User: How can a nanobody grip a site that mixes greasy helical surfaces with charged side chains and polar loops? The target is a LuxR family transcriptional regulator.

Target sequence: MRILLADDAALLREALGALLERLGHEIVATAHDAPDLIARYRSLETAPDLVITDVRMPPTRTDDGLRAALDIRAMSPGQPILALSQYVADRYARDLLTLPEGAVGYLLKERVNRVADFRQALETVADGGTVIDAEVTRHLLRQERPGPLESLTAREREVLALMAEGAANREIATKLFISDAAVRKHIGNIFAGLGLQPADENRRVRAILTFLHAR

Starting nanobody: QVQLQESGGGLVQAGGSLRLSCAASGRDPNILAEGWFRKAPGKEREFVAAIFWDDDFEYYADSVKGRFAFSRDNAKNTVYLQMNSLKPEDTAVYYCVAFHMLNVSSEGGYDYEYWGQGTQVTVSS

Predicted structure:
């Protein structure tokens, strides 16, 4: 099928394009940010069979890819679109996934490692179906359920438990046999899962208190 | 923080070979892909080769297919680029690049892509 691919990560954009070509698809254009995605889409004489886009792209690196996808669907209501990302922009994700025409998907980037499943997901979305990664579904549903720790993965709960014991990030990395960068990323995900905003003060302390009160 | 350290660059005559190494310190188990880009003076940065970690799919730019070979040593967290039949147009700074994945998040942001400092490869005619 003819694919328009948008991702601001140069390595992944090139590698994913090559994988898609190996699967028998044609990359008709690539884009490196959300304005570029829109410009490339408008410049094609024939609409692509599928648009694959990241969520966090320039200029804001928050939800620009999903907003661009919604803009494309406003221009072309039936255009198959797959969001391929590690991030969920809750408002726009729901707007995209509930469009009445279907032909939408939201997958984690790790799905490309399961080539047969990835291929099937591409075909399903291009044929007008809907594909939602189970982790994306679970993340979106957390906003509607009680239980403050239910939004956290098992690994995130391990990290939070160590924080509550007073462990510093380096100590957590050592105990779990992971990098300092991975610990910081888990802590960022914990804050998001507990609804703690970047502008909030004392997020670490609030997260610890949430854990201790929920036990 | 993944840190990437390239080595193995240098000066070589046309037709010769070099092997570049990229060692990652603080390697994160969530790395999806690794690869190489190059930048020659007066040219835009160009893709050279990439590998996905879990399925060993290797991808090469058309300009290097059949001459460059990608390999890795999982025990050492090291990726290699064997460059054979080198040409003067292969002269560039070569960058090791890694793409990192995280759990699903609505707020937390990390850099998705880590770049090494680069290693000079010079091919004399």
């Amino acid at each position: 099928m003819r694919i328009l691919l948008a991702d601001d990560a140069a390595l992944l954009r090139e590698a994913l394009g090559a994988l898609l070509e190996r699967l028998g698809h044609e990359i008709v254009a690539t884009a490196h940010d959300a304005p570029d995605l829109i410009a490339r889409y408008r410049s094609l004489e024939t609409a692509p069979d599928l648009v694959i886009t990241d969520v966090r792209m320039p200029p804001t690196r928050t939800d620009d890819g999903l907003r661009a996808a919604l803009d494309i669907r406003a221009m072309s209501p039936g255009q198959p679109i797959l969001a391929l990302s590690q991030y969920v922009a809750d408002r726009y994700a729901r707007d995209l996934l509930t469009l009445p025409e279907g032909a939408v998907g939201y997958l984690l980037k790790e799905r490309v490692n399961r080539v047969a499943d990835f291929r099937q997901a591409l075909e399903t979305v291009a044929d007008g179906g809907t594909v939602i990664d189970a982790e994306v579904t679970r993340h979106l549903l957390r906003q509607e359920r009680p239980g403050p720790l239910e939004s956290l993965t098992a690994r995130e709960r391990e990290v939070l438990a160590l924080m509550a014991e007073g462990a510093a990030n380096r100590e957590i990395a050592t105990k779990l046999f992971i990098s300092d960068a991975a610990v910081r990323k888990h802590i960022g995900n914990i804050f998001a899962g507990l609804g703690l905003q970047p502008a909030d003060e004392n997020r670490r302390v609030r997260a610890i208190l949430t854990f201790l009160h929920a036990r | 923080q993944v840190q990437l350290q390239e080595s193995g660059g240098g000066l070589v005559q046309a037709g010769g070979s070099l092997r570049l190494s990229c060692a990652a310190s603080g390697r994160d188990p969530n790395i999806l892909a690794e690869g190489w880009f190059r930048k020659a003076p007066g040219k835009e940065r160009e893709f050279v080769a990439a590998i996905f970690w879990d399925d060993d799919f290797e991808y090469y730019a058309d300009s290097v297919k059949g001459r460059f070979a990608f390999s890795r040593d999982n025990a050492k967290n090291t990726v290699y680029l064997q460059m054979n039949s080198l040409k003067p147009e292969d002269t560039a700074v070569y960058y090791c690049v890694a793409f990192h994945m995280l759990n699903v998040s609505s707020e937390g942001g990390y850099d998705y892509e880590y770049w090494g400092q680069g290693t000079q490869v010079t091919v004399s005619s």

Reply: It has to cover apolar surface without stranding polar groups. All structures and binding changes here are computed, and none has been confirmed by measurement. Numbering runs sequentially along each chain, not by an antibody scheme.

User: In the binder's CDR3, Phe99 packs against target Ala9, Leu12 and Lys109, while Glu107 grazes target Arg56. What happens to binding with p.Phe99Trp and p.Glu107Thr together?

Reply: Predicted binding decreases, so the starting design remains the current lead. Trp99 keeps Leu12 and Lys109 but loses Ala9, and Thr107 brushes target Tyr87. The larger ring may fit less well, but either substitution could be responsible.

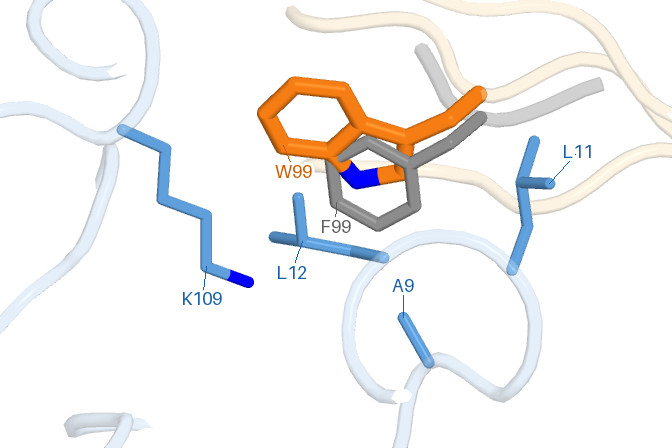
Position 99 in p.Phe99Trp with target Ala9, Leu12 and Lys109; old side chain gray, new orange, target blue. These views use one predicted model apiece and draw its polar contacts as dashes; some don't hold up in repeat predictions, and the text doesn't count them.

User: CDR3 Gly109 lightly touches target Tyr87. Does p.Gly109Pro improve binding, or is it a liability?

Reply: It improves predicted binding and becomes the current lead. Pro109 only grazes target Arg56, but the pose shifts: binder Ser106 gains a backbone hydrogen bond to target Tyr87, while binder Met101 leaves target Lys109. Proline may stiffen the loop in a useful shape.

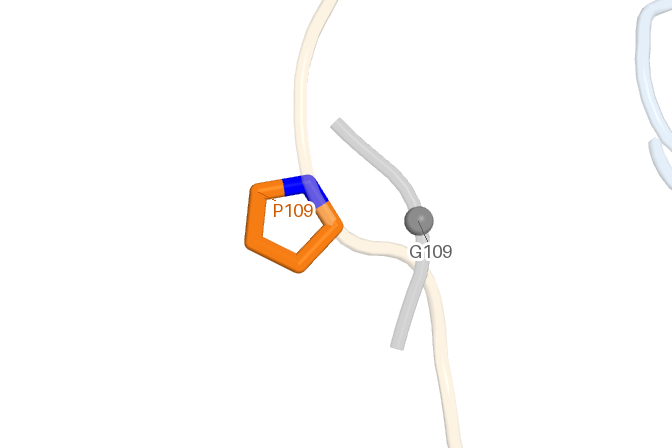
The p.Gly109Pro site, with the old binder laid onto the new pose.

User: CDR2 Asp54 rests against target Asn113. Might p.Asp54Glu bind more poorly?

Reply: No; predicted binding is similar, and the current lead stays. Glu54 keeps that contact, suggesting room for an extra methylene.

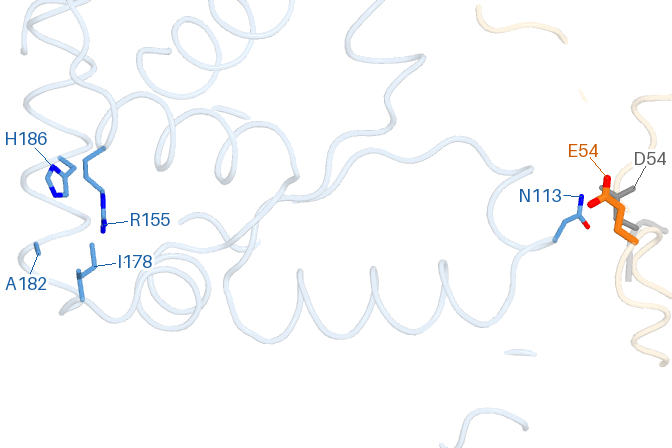
The p.Asp54Glu site with target Asn113 and nearby residues.

User: CDR3 Glu113 packs on target Ala9 and Ala10 and hydrogen-bonds to the backbone of Ala10 and Leu11. What follows from p.Glu113Gly?

Reply: Predicted binding falls sharply, and the variant is dropped. No reliable pose emerges. Glycine has no side chain to accept hydrogen bonds at the start of that target helix, so an anchor is probably lost.

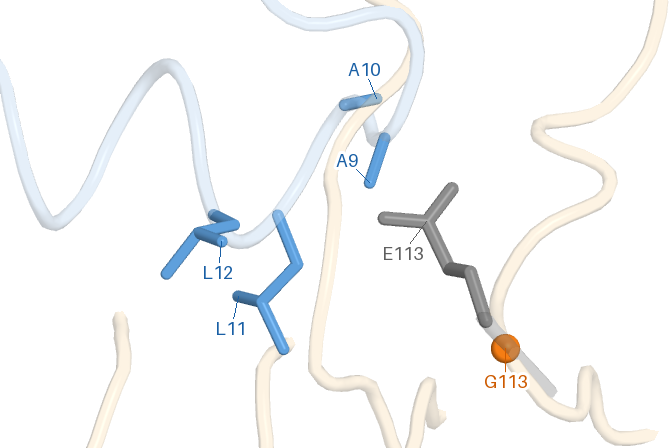
The p.Glu113Gly variant laid onto the earlier pose, with target Ala9 through Leu12.

User: In CDR3, Leu102's backbone hydrogen-bonds to target Gln86. Ser106 bonds to target Tyr87 through its backbone, and both bonds to and packs against target His139. Are p.Leu102Tyr and p.Ser106Trp together a help or a liability?

Reply: A severe predicted liability, so neither is kept. The model cannot place the binder with confidence. Two bulky rings may crowd this hydrogen-bonded stretch, though their effects cannot be separated.

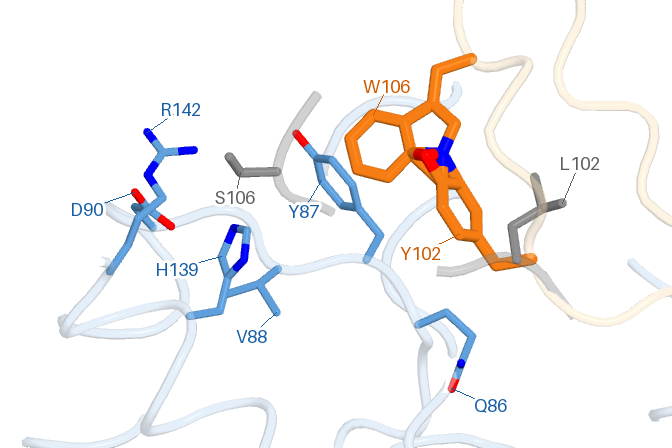
The p.Leu102Tyr and p.Ser106Trp variant laid onto the earlier pose, near target Gln86, Tyr87 and His139.

User: CDR3 Ser105 pairs backbone to backbone with target Gln86 and Val88. Is poorer binding expected from p.Ser105Ile?

Reply: Yes, poorer binding is expected, and serine stays. Ile105 merely brushes target Tyr87 and Val88. The pairing disappears, as do binder Ser106's bond to Tyr87 and binder Val104's contact with target His139. A branched side chain probably obstructs the close backbone approach.

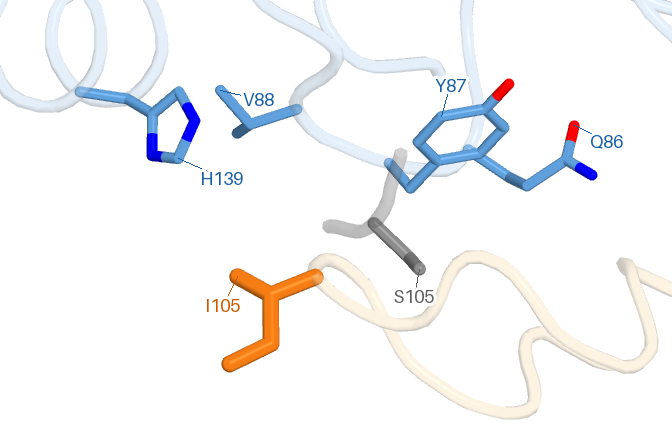
The p.Ser105Ile site with target Gln86, Tyr87, Val88 and His139.

User: Ser106 engages target Tyr87 and His139, and CDR3 Tyr110 leans on target Arg56. How does binding respond to p.Ser106Tyr with p.Tyr110Leu?

Reply: Predicted binding drops steeply, leaving the current lead in place. Leu110 still meets Arg56, but Tyr106 only skims it and loses serine's bonds. Binder Leu32, Leu102 and Val104 also lose contacts. Both trials with a ring at 106 suggest it needs a small residue, although neither isolates it.

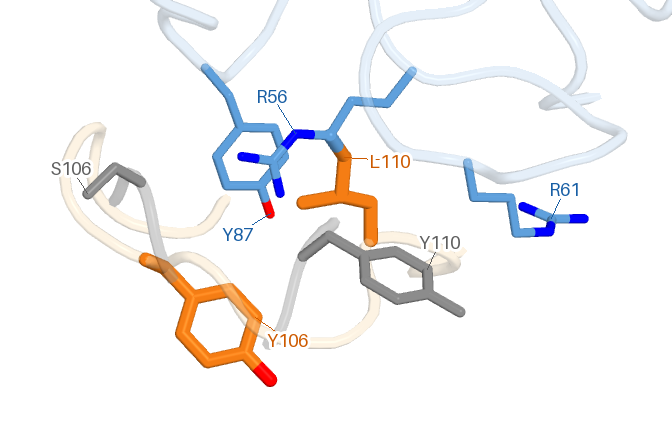
The p.Ser106Tyr and p.Tyr110Leu sites with target Arg56 and Tyr87, the old binder laid onto the new pose.

User: CDR2 Asp55 makes glancing contact with target Asn113 and Val115. Does p.Asp55Ile help or hurt?

Reply: It is predicted to help and becomes the current lead. Ile55 packs against target Leu19, Asn113 and Val115. The pose shifts, bringing binder Phe57 onto target Ala18, while binder Ala33, Phe37 and Asp54 each lose a contact. Removing a charge beside this largely apolar patch plausibly helps.

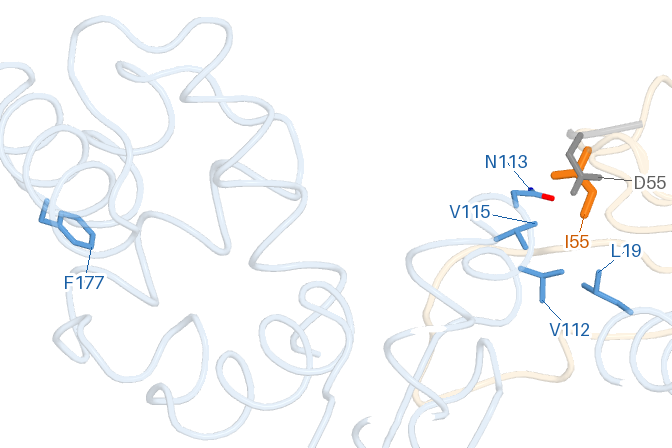
The p.Asp55Ile site with target Leu19, Asn113 and Val115.

User: Binder Glu113 now packs on target Ala9, Ala10 and Leu11, still bonding to the backbone of the last two. Might p.Glu113Gln weaken binding?

Reply: No; binding should be similar, and glutamate stays. Gln113 loses the Ala10 packing but keeps both hydrogen bonds, and binder Tyr110 reaches target Arg61. Accepting hydrogen bonds seems to matter more here than charge.

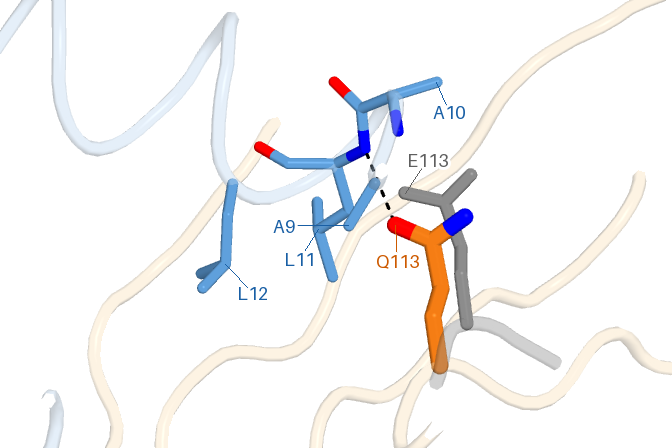
The p.Glu113Gln site with target Ala9 through Leu12.

User: Binder Ile55 lies against target Leu19, Asn113 and Val115. What does p.Ile55Thr do to binding?

Reply: Predicted binding stays put, and isoleucine is retained. Thr55 keeps only Asn113, but in a shifted pose binder Asp54 packs against and hydrogen-bonds to that residue. This may compensate, or shedding aspartate's charge may matter more than greasy contact.

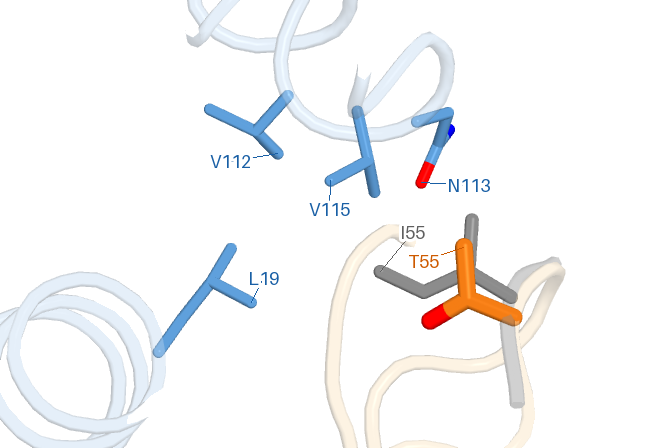
The p.Ile55Thr site with target Leu19, Asn113 and Val115.

User: CDR3 Gly108 skims target Arg56 and Tyr87. Is p.Gly108Ser an improvement or a liability?

Reply: A major predicted liability, so it is discarded. No trustworthy pose is found. Such faint contacts don't explain this; the loop may need a backbone conformation that favors glycine.

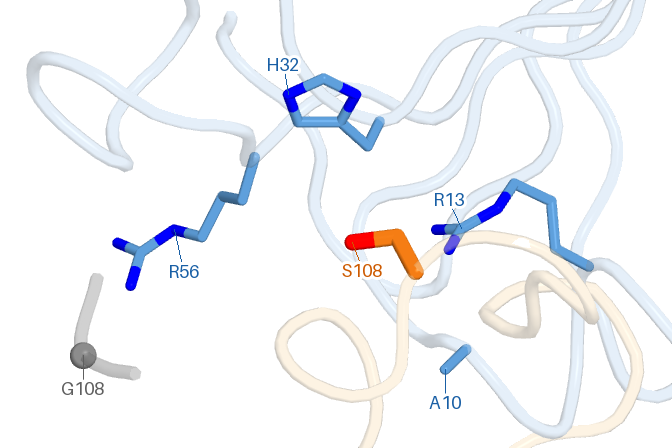
The p.Gly108Ser variant laid onto the earlier pose, near target Ala10 and Arg56.

User: Binder Phe99 sits against target Ala9, Leu12 and Lys109. Would p.Phe99Ala bind more poorly?

Reply: Yes, far poorer binding is expected, and phenylalanine stays. The binder adopts a different pose, with no stable target contact from Ala99. A methyl group probably cannot fill the space between the target's leucine and the lysine's hydrocarbon stem.

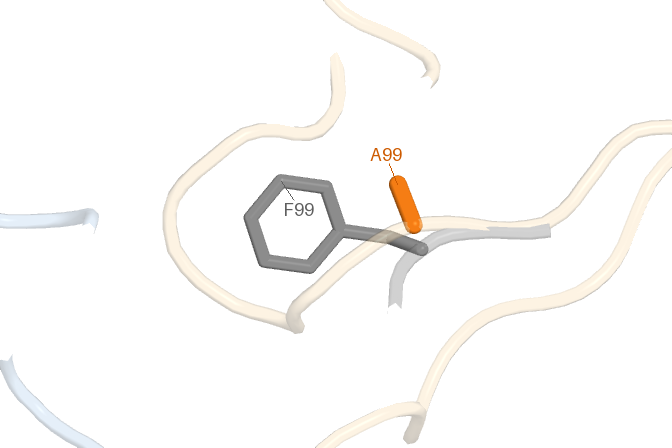
The p.Phe99Ala site, with the old binder laid onto the new pose.

User: CDR1 Leu32 packs against target Lys109. What happens with p.Leu32Met?

Reply: Predicted binding decreases greatly, so the current lead stands. The pose changes, and Met32 just grazes target Asn113. Both residues are apolar, so leucine's branched shape may be what counts.

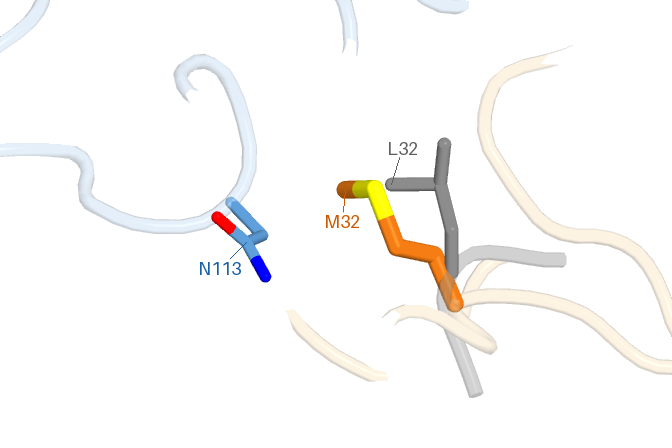
The p.Leu32Met site with target Asn113, the old binder laid onto the new pose.

User: CDR1 Glu34 brushes target Leu11, and CDR3 Asn103 has no consistent target contact. Do p.Glu34Met and p.Asn103Ala together help or hinder?

Reply: They improve predicted binding, and this variant becomes the current lead. Met34 still only brushes Leu11, Ala103 grazes target Gln86, and binder Ala33 regains packing on Leu11. Less charge near that leucine may help, but neither substitution can be credited alone.

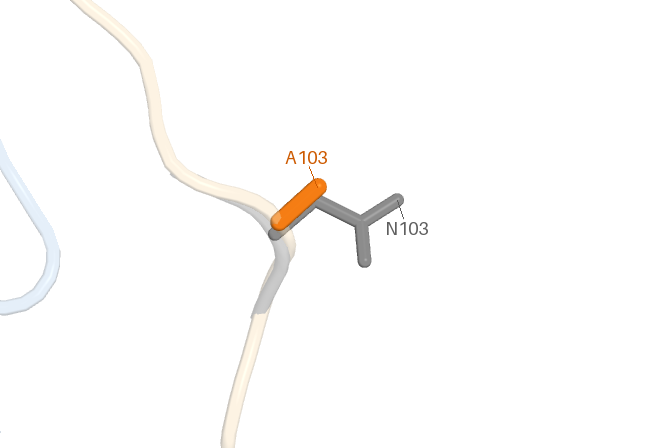
The binder around p.Asn103Ala.

User: CDR1 Ile31 makes no lasting contact with the target. Might p.Ile31Asn bind less well?

Reply: Yes, much weaker binding is predicted, and it is not kept. The pose becomes uncertain. Target contacts offer no explanation; isoleucine may support CDR1 from within.

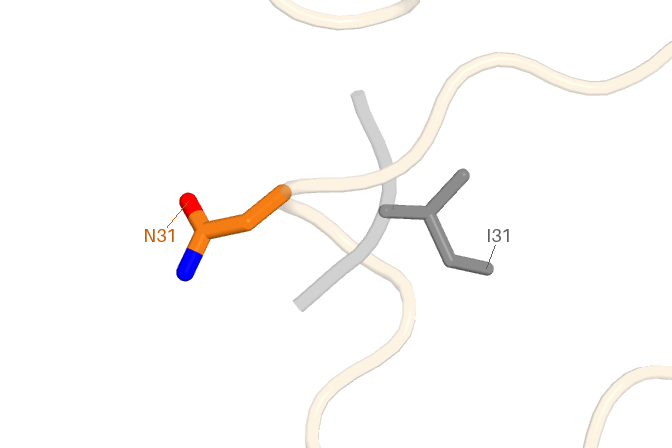
The p.Ile31Asn variant laid onto the earlier pose.

User: Which design is best overall, and what does this target want?

Reply: The best carries p.Glu34Met, p.Asp55Ile, p.Asn103Ala and p.Gly109Pro. It is predicted to bind far better than the start, with a confidently modelled interface.

Final sequence: QVQLQESGGGLVQAGGSLRLSCAASGRDPNILAMGWFRKAPGKEREFVAAIFWDIDFEYYADSVKGRFAFSRDNAKNTVYLQMNSLKPEDTAVYYCVAFHMLAVSSEGPYDYEYWGQGTQVTVSS

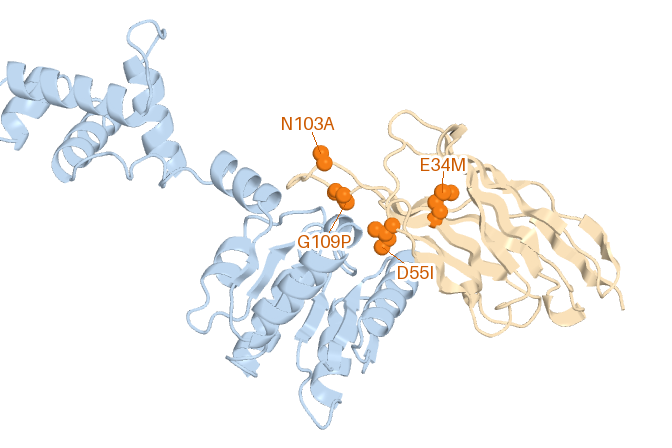
The final complex, target pale blue and binder pale orange, with changed side chains as orange spheres.

The predictions favor apolar cover for the target's helices: binder Phe37 and Val97 on target Leu11, Phe52 and Phe57 around target Leu19, Phe99 on target Leu12 and Lys109, and Leu32 on that same lysine. Binder position 55 suits uncharged isoleucine or threonine, while 54 accepts either acid.

They also favor a hydrogen-bond acceptor, glutamate or glutamine, at binder 113, and small serines at 105 and 106 against target Gln86 through Val88 and His139. Pro109 appears to support that loop, and Met34 with Ala103 is favored as a pair. They argue against bulk at 105 and probably 106, stripping the side chains at 99 or 113, and replacing Ile31, Leu32 or Gly108, however modest their contacts look.